The starting design is a 66-residue helical minibinder that lies against a helix of a YciI family protein from Pantoea. All structures here are predicted, and each effect comes from comparing computed interfaces rather than from measurement.

Target sequence: MLYAITLTYLHNQDELAHHTAGHKKWLADNIVSGNIIFAGPRVDGTGGYILANYPDDDAVKIALSEDPFILHNLVSVQTDAVIAAIAAEPFASHWAKEAVSLSIK

Starting binder: RRPDFSSPDEMLDYYYETMPGLRRFIDAAIENGDEDAERLVEQIIAFLTDDDDAGRRALAVIRRRR

Computed backbone of the complex, before any changes:
């Protein structure tokens, strides 16, 4: 199942620098495991965005609980579970196998 | 904060020990000369350190251990 995850910085962000290395390591661990598809800073500077693939809500909650930014209350989290109804290749074959694949040959 | 590393070898060993998912790519790069695994390890270490030179130095260590 796909999860759209929005992280929003909380006030008093003096501690972000102390946890940035751990946050990046958490991202990399979840990327190499095949769970995070991409992550990046939001353009408006208010936080980050993560698109991920986890089997269920419990799996994504466990993974998020290990992020130092979440563990230390540096961000708020909005998680939206998304059913992949249609997708373009190569996304469909890698992360949305249940979707109708749209490919222009 | 990430640890301060005294050598590229120490850096590679740290990420090998602390990132189970990355181990298999480091192993494939050393044992099999897998070029895709080499590129992935270089890129991940550059990302983790914010330093492309750190990624290149990790790749040099991998090639020496091969």
């Amino acid at each position: 199942m796909l999860y759209a995850i929005t992280l929003t910085y909380l006030h008093n962000q003096d501690e972000l620098a102390h946890h940035t290395a751990g946050h990046k390591k958490w991202l990399a661990d979840n990327i190499v495991s095949g769970n995070i598809i991409f992550a990046g800073p939001r353009v408006d500077g208010t936080g980050g965005y993560i698109l991920a693939n986890y089997p269920d809500d419990d799996a994504v909650k466990i993974a998020l609980s290990e992020d130092p930014f979440i563990l230390h209350n540096l961000v708020s989290v909005q998680t939206d579970a998304v059913i992949a109804a249609i997708a373009a290749e190569p996304f469909a074959s890698h992360w949305a196998k249940e979707a109708v694949s749209l490919s222009i040959k | 904060r990430r640890p301060d590393f005294s050598s590229p070898d120490e850096m590679l060993d740290y990420y090998y020990e602390t990132m189970p998912g990355l181990r298999r790519f480091i192993d494939a790069a050393i044992e099999n000369g897998d070029e895709d695994a080499e590129r992935l390890v270089e890129q991940i270490i550059a990302f983790l350190t914010d330093d492309d030179d750190a990624g290149r130095r990790a790749l040099a260590v991998i090639r020496r251990r091969r």

Binder Met19, in the loop after the first helix, rests on target Lys25, Ala28 and Asp29, while the backbone of neighboring Thr18 hydrogen-bonds to Lys25. Binder Phe25 and Ile44 cover target Val32. Binder Phe47, Leu48 and Asp50 gather around target Lys24, with Asp50 forming a salt bridge. At the binder's N-terminus, Arg1 pairs backbone to backbone with target His18.

The first candidate, F47H, has lower predicted affinity than the starting design. Phe47, on the binder's third helix, lies against target Lys24 and hydrogen-bonds to it through the backbone. With histidine, the binder cannot be placed reliably. A smaller, more polar ring may be a poorer partner for the hydrocarbon stem of the lysine.

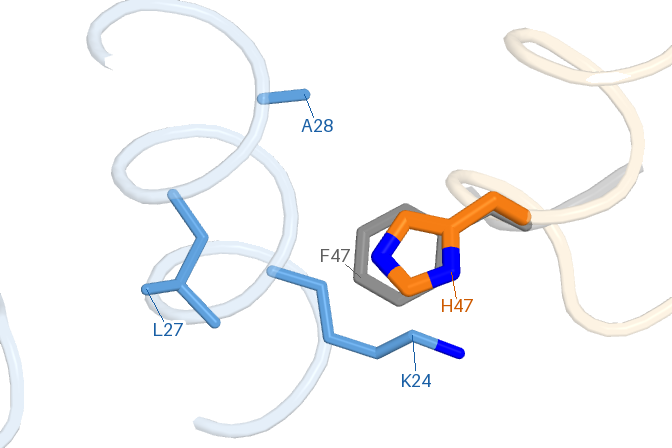
F47H laid onto the earlier pose near target Lys24, Leu27 and Ala28, with the old side chain gray, the new one orange and target residues blue. Dashes in these pictures mark polar contacts in a single prediction; the text goes by what most predictions agree on, which may be fewer bonds.

M19L is disfavored by the calculation. The binder's methionine spans target Lys25, Ala28 and Asp29, whereas the leucine variant finds no dependable position. Both side chains are hydrophobic, so the difference probably lies in shape, leucine being shorter and branched.

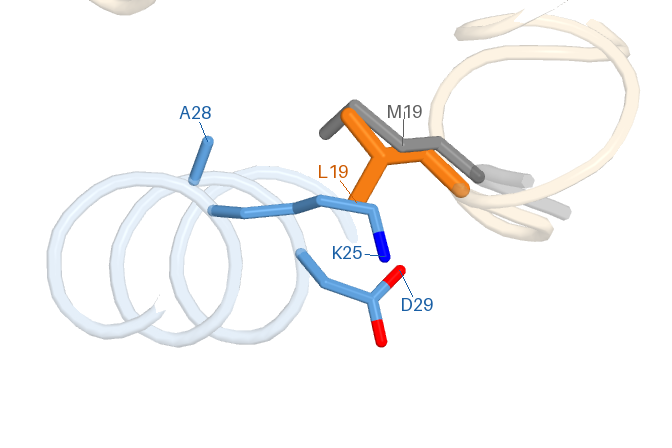
M19L beside target Lys25, Ala28 and Asp29.

For M19F+I44V+F47M+L48Q, predicted affinity is lower. These substitutions alter the loop methionine together with the third-helix residues that meet target Val32, Lys24 and Lys25. No clear binding mode emerges, and the loss cannot be assigned to any one change.

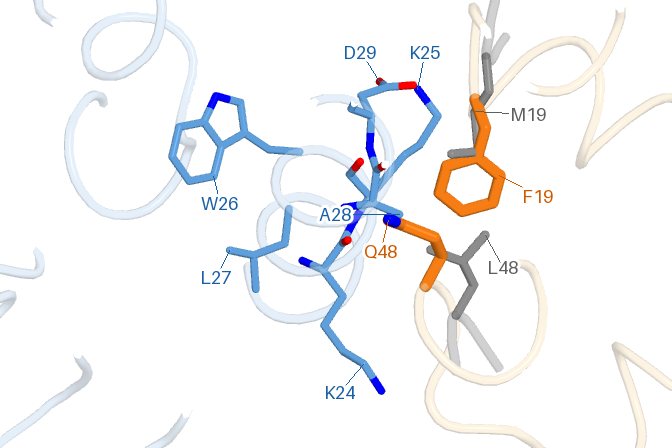
M19F and L48Q laid onto the earlier pose, along target Lys24 through Asp29.

The calculation disfavors R2I+L48D+D50E. Binder Arg2 only grazes target Ala21, but Leu48 leans on Lys24 and Lys25, and Asp50 pairs with the charge of Lys24. The variant's placement is uncertain. An aspartate near lysines may look attractive, yet it gives up nonpolar contact with their stems, which is one possible cost here.

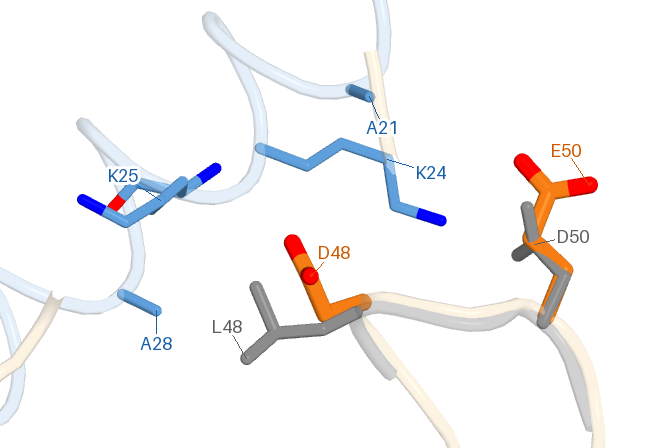
L48D and D50E laid onto the earlier pose, near target Ala21, Lys24, Lys25 and Ala28.

T18W lowers predicted affinity. Thr18, at the end of the binder's first helix, bonds to target Lys25 through its backbone, which tryptophan could in principle also do. The variant nevertheless lacks a well-defined pose, perhaps because the bulky indole is hard to accommodate.

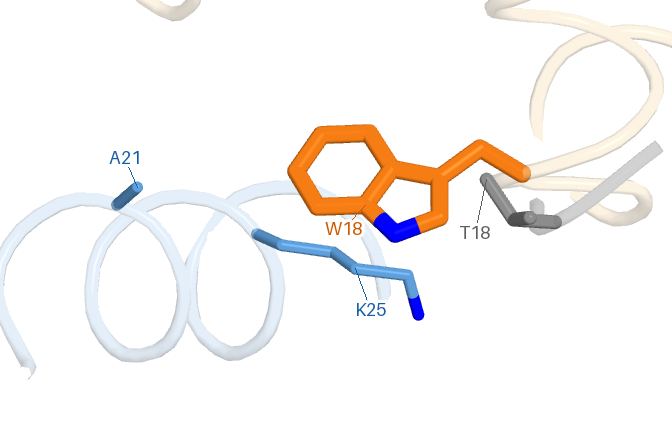
T18W with target Ala21 and Lys25.

The combination M19S+L40A+I44F is disfavored, and the starting design remains the parent sequence. Serine removes most of the side chain that lies across target Lys25, Ala28 and Asp29, while phenylalanine adds bulk by Val32. Binder Leu40 has no persistent contact to lose. The modelled complex is too uncertain to separate these effects.

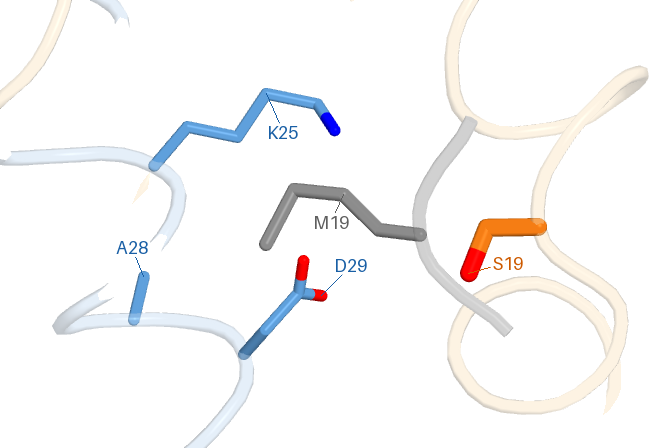
M19S laid onto the earlier pose, facing target Lys25, Ala28 and Asp29.

With L22T, predicted affinity is much higher. Leu22, on the binder's second helix, merely brushes target Val32, whereas threonine hydrogen-bonds to Asp29 through both its hydroxyl and its backbone. Elsewhere, binder Tyr14 gains a hydrogen bond to Lys25 and Leu40 settles on Val32. A small polar side chain near the start of a helix, where backbone amides are free, is a natural partner for a carboxylate, which probably explains the gain. This candidate becomes the parent sequence.

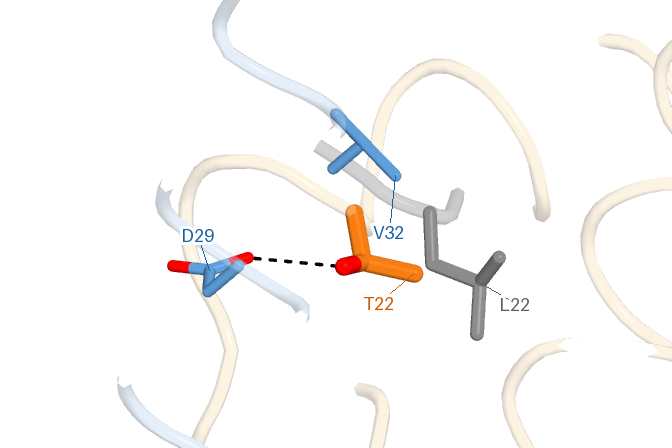
L22T with target Asp29 and Val32.

M19L, now made alongside Thr22, is strongly disfavored by the calculation. Leucine still touches target Lys25 and Asp29, but it loses the contact that methionine makes with Ala28. The longer, flexible chain seems necessary to reach the small alanine between its larger neighbors.

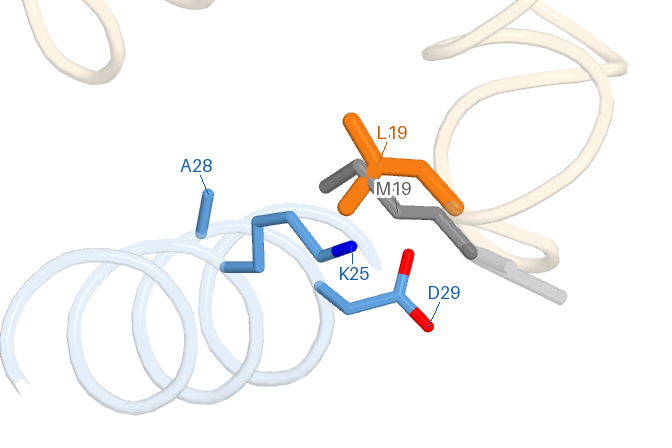
M19L in the Thr22 background, with target Lys25, Ala28 and Asp29.

Y14W+F47I+L48Y gives much lower predicted affinity. It removes the binder hydroxyl that bonds to target Lys25 and reshapes the pair of side chains covering Lys24, Lys25 and Ala28. No trustworthy arrangement results, and any of the substitutions could be responsible.

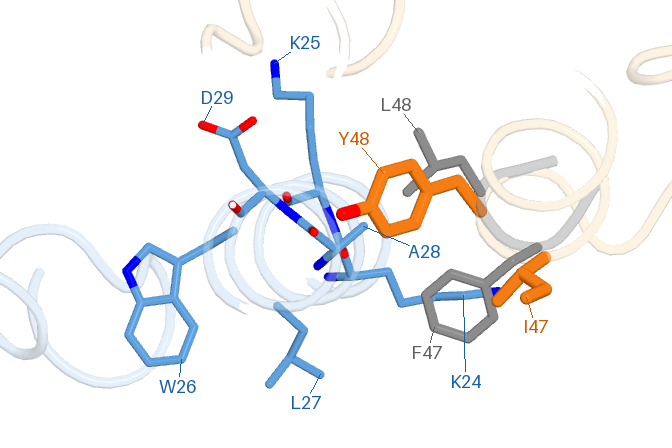
L48Y and F47I laid onto the earlier pose, along target Lys24 through Asp29.

Y14T on its own is heavily disfavored. Tyr14 extends from the binder's first helix to hydrogen-bond with target Lys25, and with threonine the binder's position becomes doubtful. Threonine also carries a hydroxyl, but presumably holds it too close to the backbone to bridge the same gap.

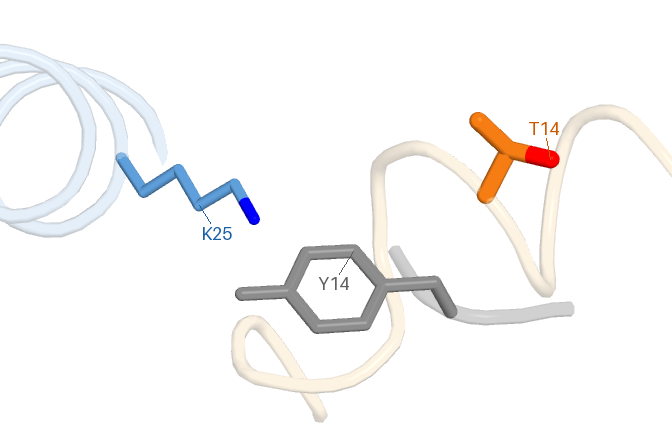
Y14T with target Lys25.

The calculation favors G21N. Gly21, on the binder's second helix, offers target Asp29 only a backbone hydrogen bond. Asparagine keeps that bond, adds a side-chain bond to Asp29 and lies against Asp29 and Ser33. Binder Leu40 loses its contact with Val32, but the fuller polar network apparently outweighs this. Asn21 joins Thr22 in the parent sequence.

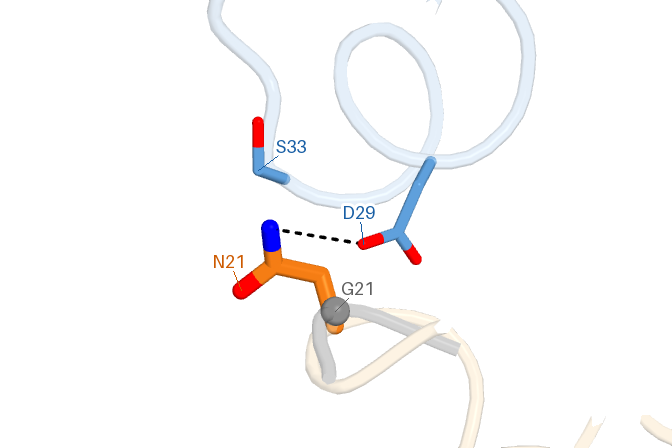
G21N with target Asp29 and Ser33.

For F25L+N32D+I44V+F47Y, predicted affinity is higher, and the whole set is carried forward. Binder Leu25 covers target Val32 as phenylalanine did, and Tyr47 retains the backbone bond to Lys24 and the packing with Lys24 and Ala28. Binder position 44 stays marginal, and position 32 has no lasting contact. Asn21 does gain a hydrogen bond to the backbone of target Asp29, suggesting a subtle improvement in fit, though no single substitution can be credited.

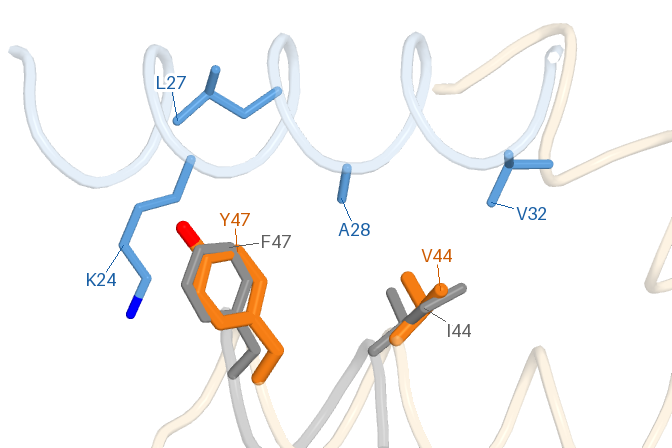
F47Y and I44V with target Lys24, Leu27, Ala28 and Val32.

T22N makes predicted affinity much lower. The threonine's bonds to target Asp29 disappear, and the binder is modelled in a different pose, with Asn22 hydrogen-bonding to the backbone of target Ser65 and engaging Glu66. Polarity alone thus seems insufficient at this position, and the exact placement of the threonine hydroxyl probably matters.

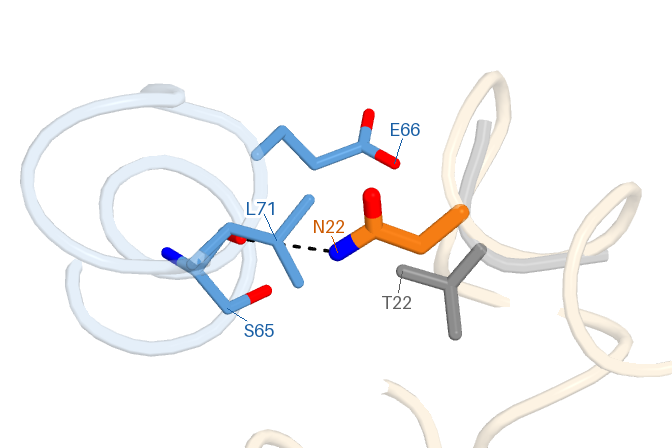
T22N with the old binder laid onto the new pose, near target Ser65, Glu66 and Leu71.

R2P+Y16R+A37D is favored by the calculation and becomes the parent sequence. Binder Pro2 skims target Ala21 just as arginine did, and positions 16 and 37 make no consistent contact before or after. The contacts do not explain this gain, although an effect on the binder's own conformation is conceivable.

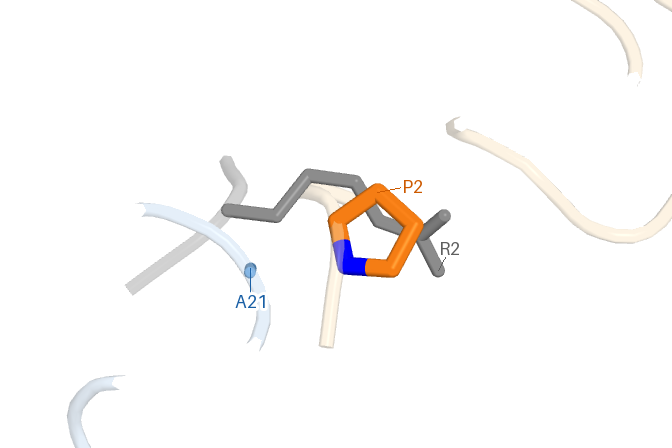
R2P with target Ala21.

With N21D+L25I+L48F, predicted affinity is far lower. In the parent sequence, Asn21 bonds to target Asp29, Leu25 covers Val32, and Leu48 meets Lys24 and Lys25. The variant has no settled binding mode. Aspartate would replace a hydrogen-bond donor with a negative charge beside Asp29, a plausible penalty, but the altered hydrophobic shapes may also contribute.

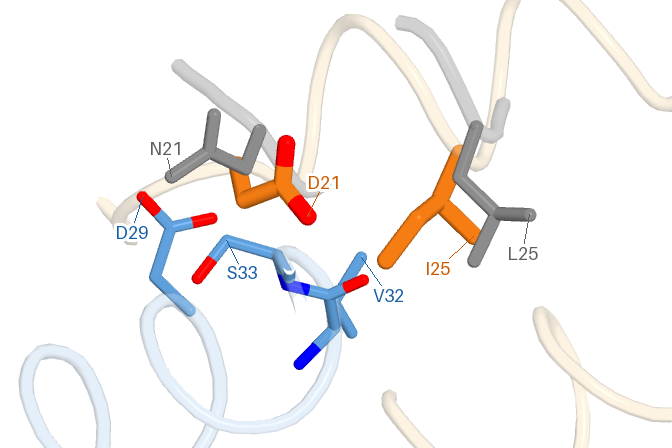
N21D and L25I laid onto the earlier pose, by target Asp29, Val32 and Ser33.

R1K+T22N+L25F+L48E is strongly disfavored. Binder Arg1 by now has only a glancing contact with target Ala21, and phenylalanine at position 25 met Val32 in earlier designs. Losing the Thr22 hydroxyl at Asp29 and the Leu48 packing on the lysines therefore seems the likelier cause, although the variant yields no reliable pose against which to check this.

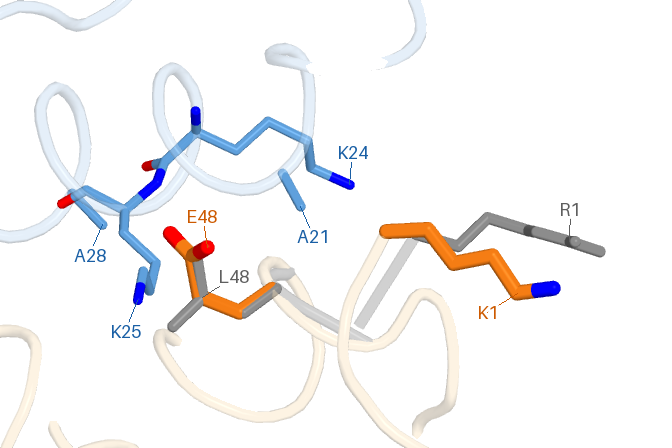
L48E and R1K laid onto the earlier pose, near target Ala21, Lys24, Lys25 and Ala28.

The candidate M19L+N21V+L48Y+D50Q has much lower predicted affinity. It shortens the side chain that reaches target Ala28, removes the amide that bonds to Asp29, enlarges the residue on the lysine stems and neutralizes the salt-bridge partner of Lys24. With so much changed and no convincing complex, the individual costs remain unknown.

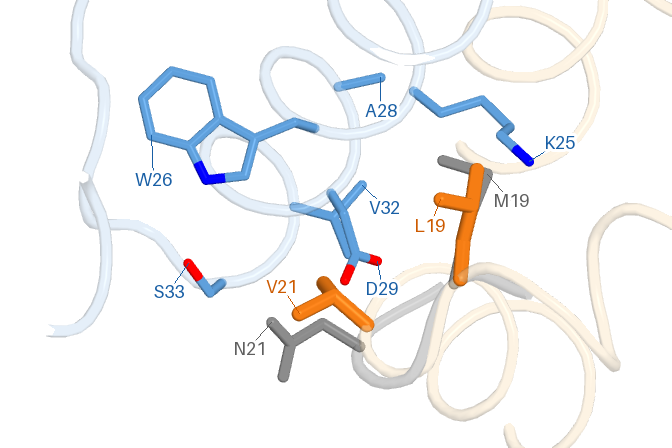
N21V and M19L laid onto the earlier pose, with target residues including Lys25, Ala28, Asp29 and Ser33.

The best design overall is thus the parent sequence carrying R2P+Y16R+G21N+L22T+F25L+N32D+A37D+I44V+F47Y. Its predicted affinity is much higher than that of the starting design, and its interface is modelled with confidence.

Final binder: RPPDFSSPDEMLDYYRETMPNTRRLIDAAIEDGDEDDERLVEQVIAYLTDDDDAGRRALAVIRRRR

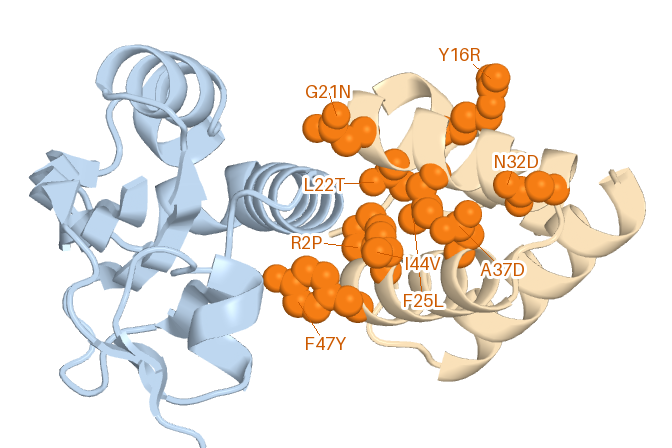
The whole final complex, with the target pale blue, the binder pale orange and side chains that differ from the start as orange spheres.

Against this target, the predictions favor a binder that follows the helix from Lys24 to Ser33 and surrounds Asp29 with neutral hydrogen-bond donors. Binder Thr22 and Asn21 do this through both side chain and backbone, and each raises predicted affinity as a single substitution, threonine by a large margin. Next to them, the preferred residue at binder position 19 is a long, unbranched methionine that reaches target Ala28, while a hydrophobic side chain such as leucine at binder position 25 covers Val32.

The target's lysines are best met with nonpolar contact along their stems and polar partners at their tips. In the final model, target Lys25 hydrogen-bonds with binder Tyr14 and Thr18 and is flanked by Tyr15, Met19 and Leu48. Target Lys24 lies against binder Tyr47 and Leu48 and forms a salt bridge with Asp50. Phenylalanine and tyrosine make the same contacts at binder position 47.

The predictions disfavor leucine at binder position 19, asparagine at 22 and threonine at 14, as well as tryptophan at 18 and histidine at 47 in the starting background. Every candidate that replaces Asn21, Leu48 or Asp50 is also disfavored, but those changes always come with others, so the case for keeping Leu48 and Asp50 in particular is less direct.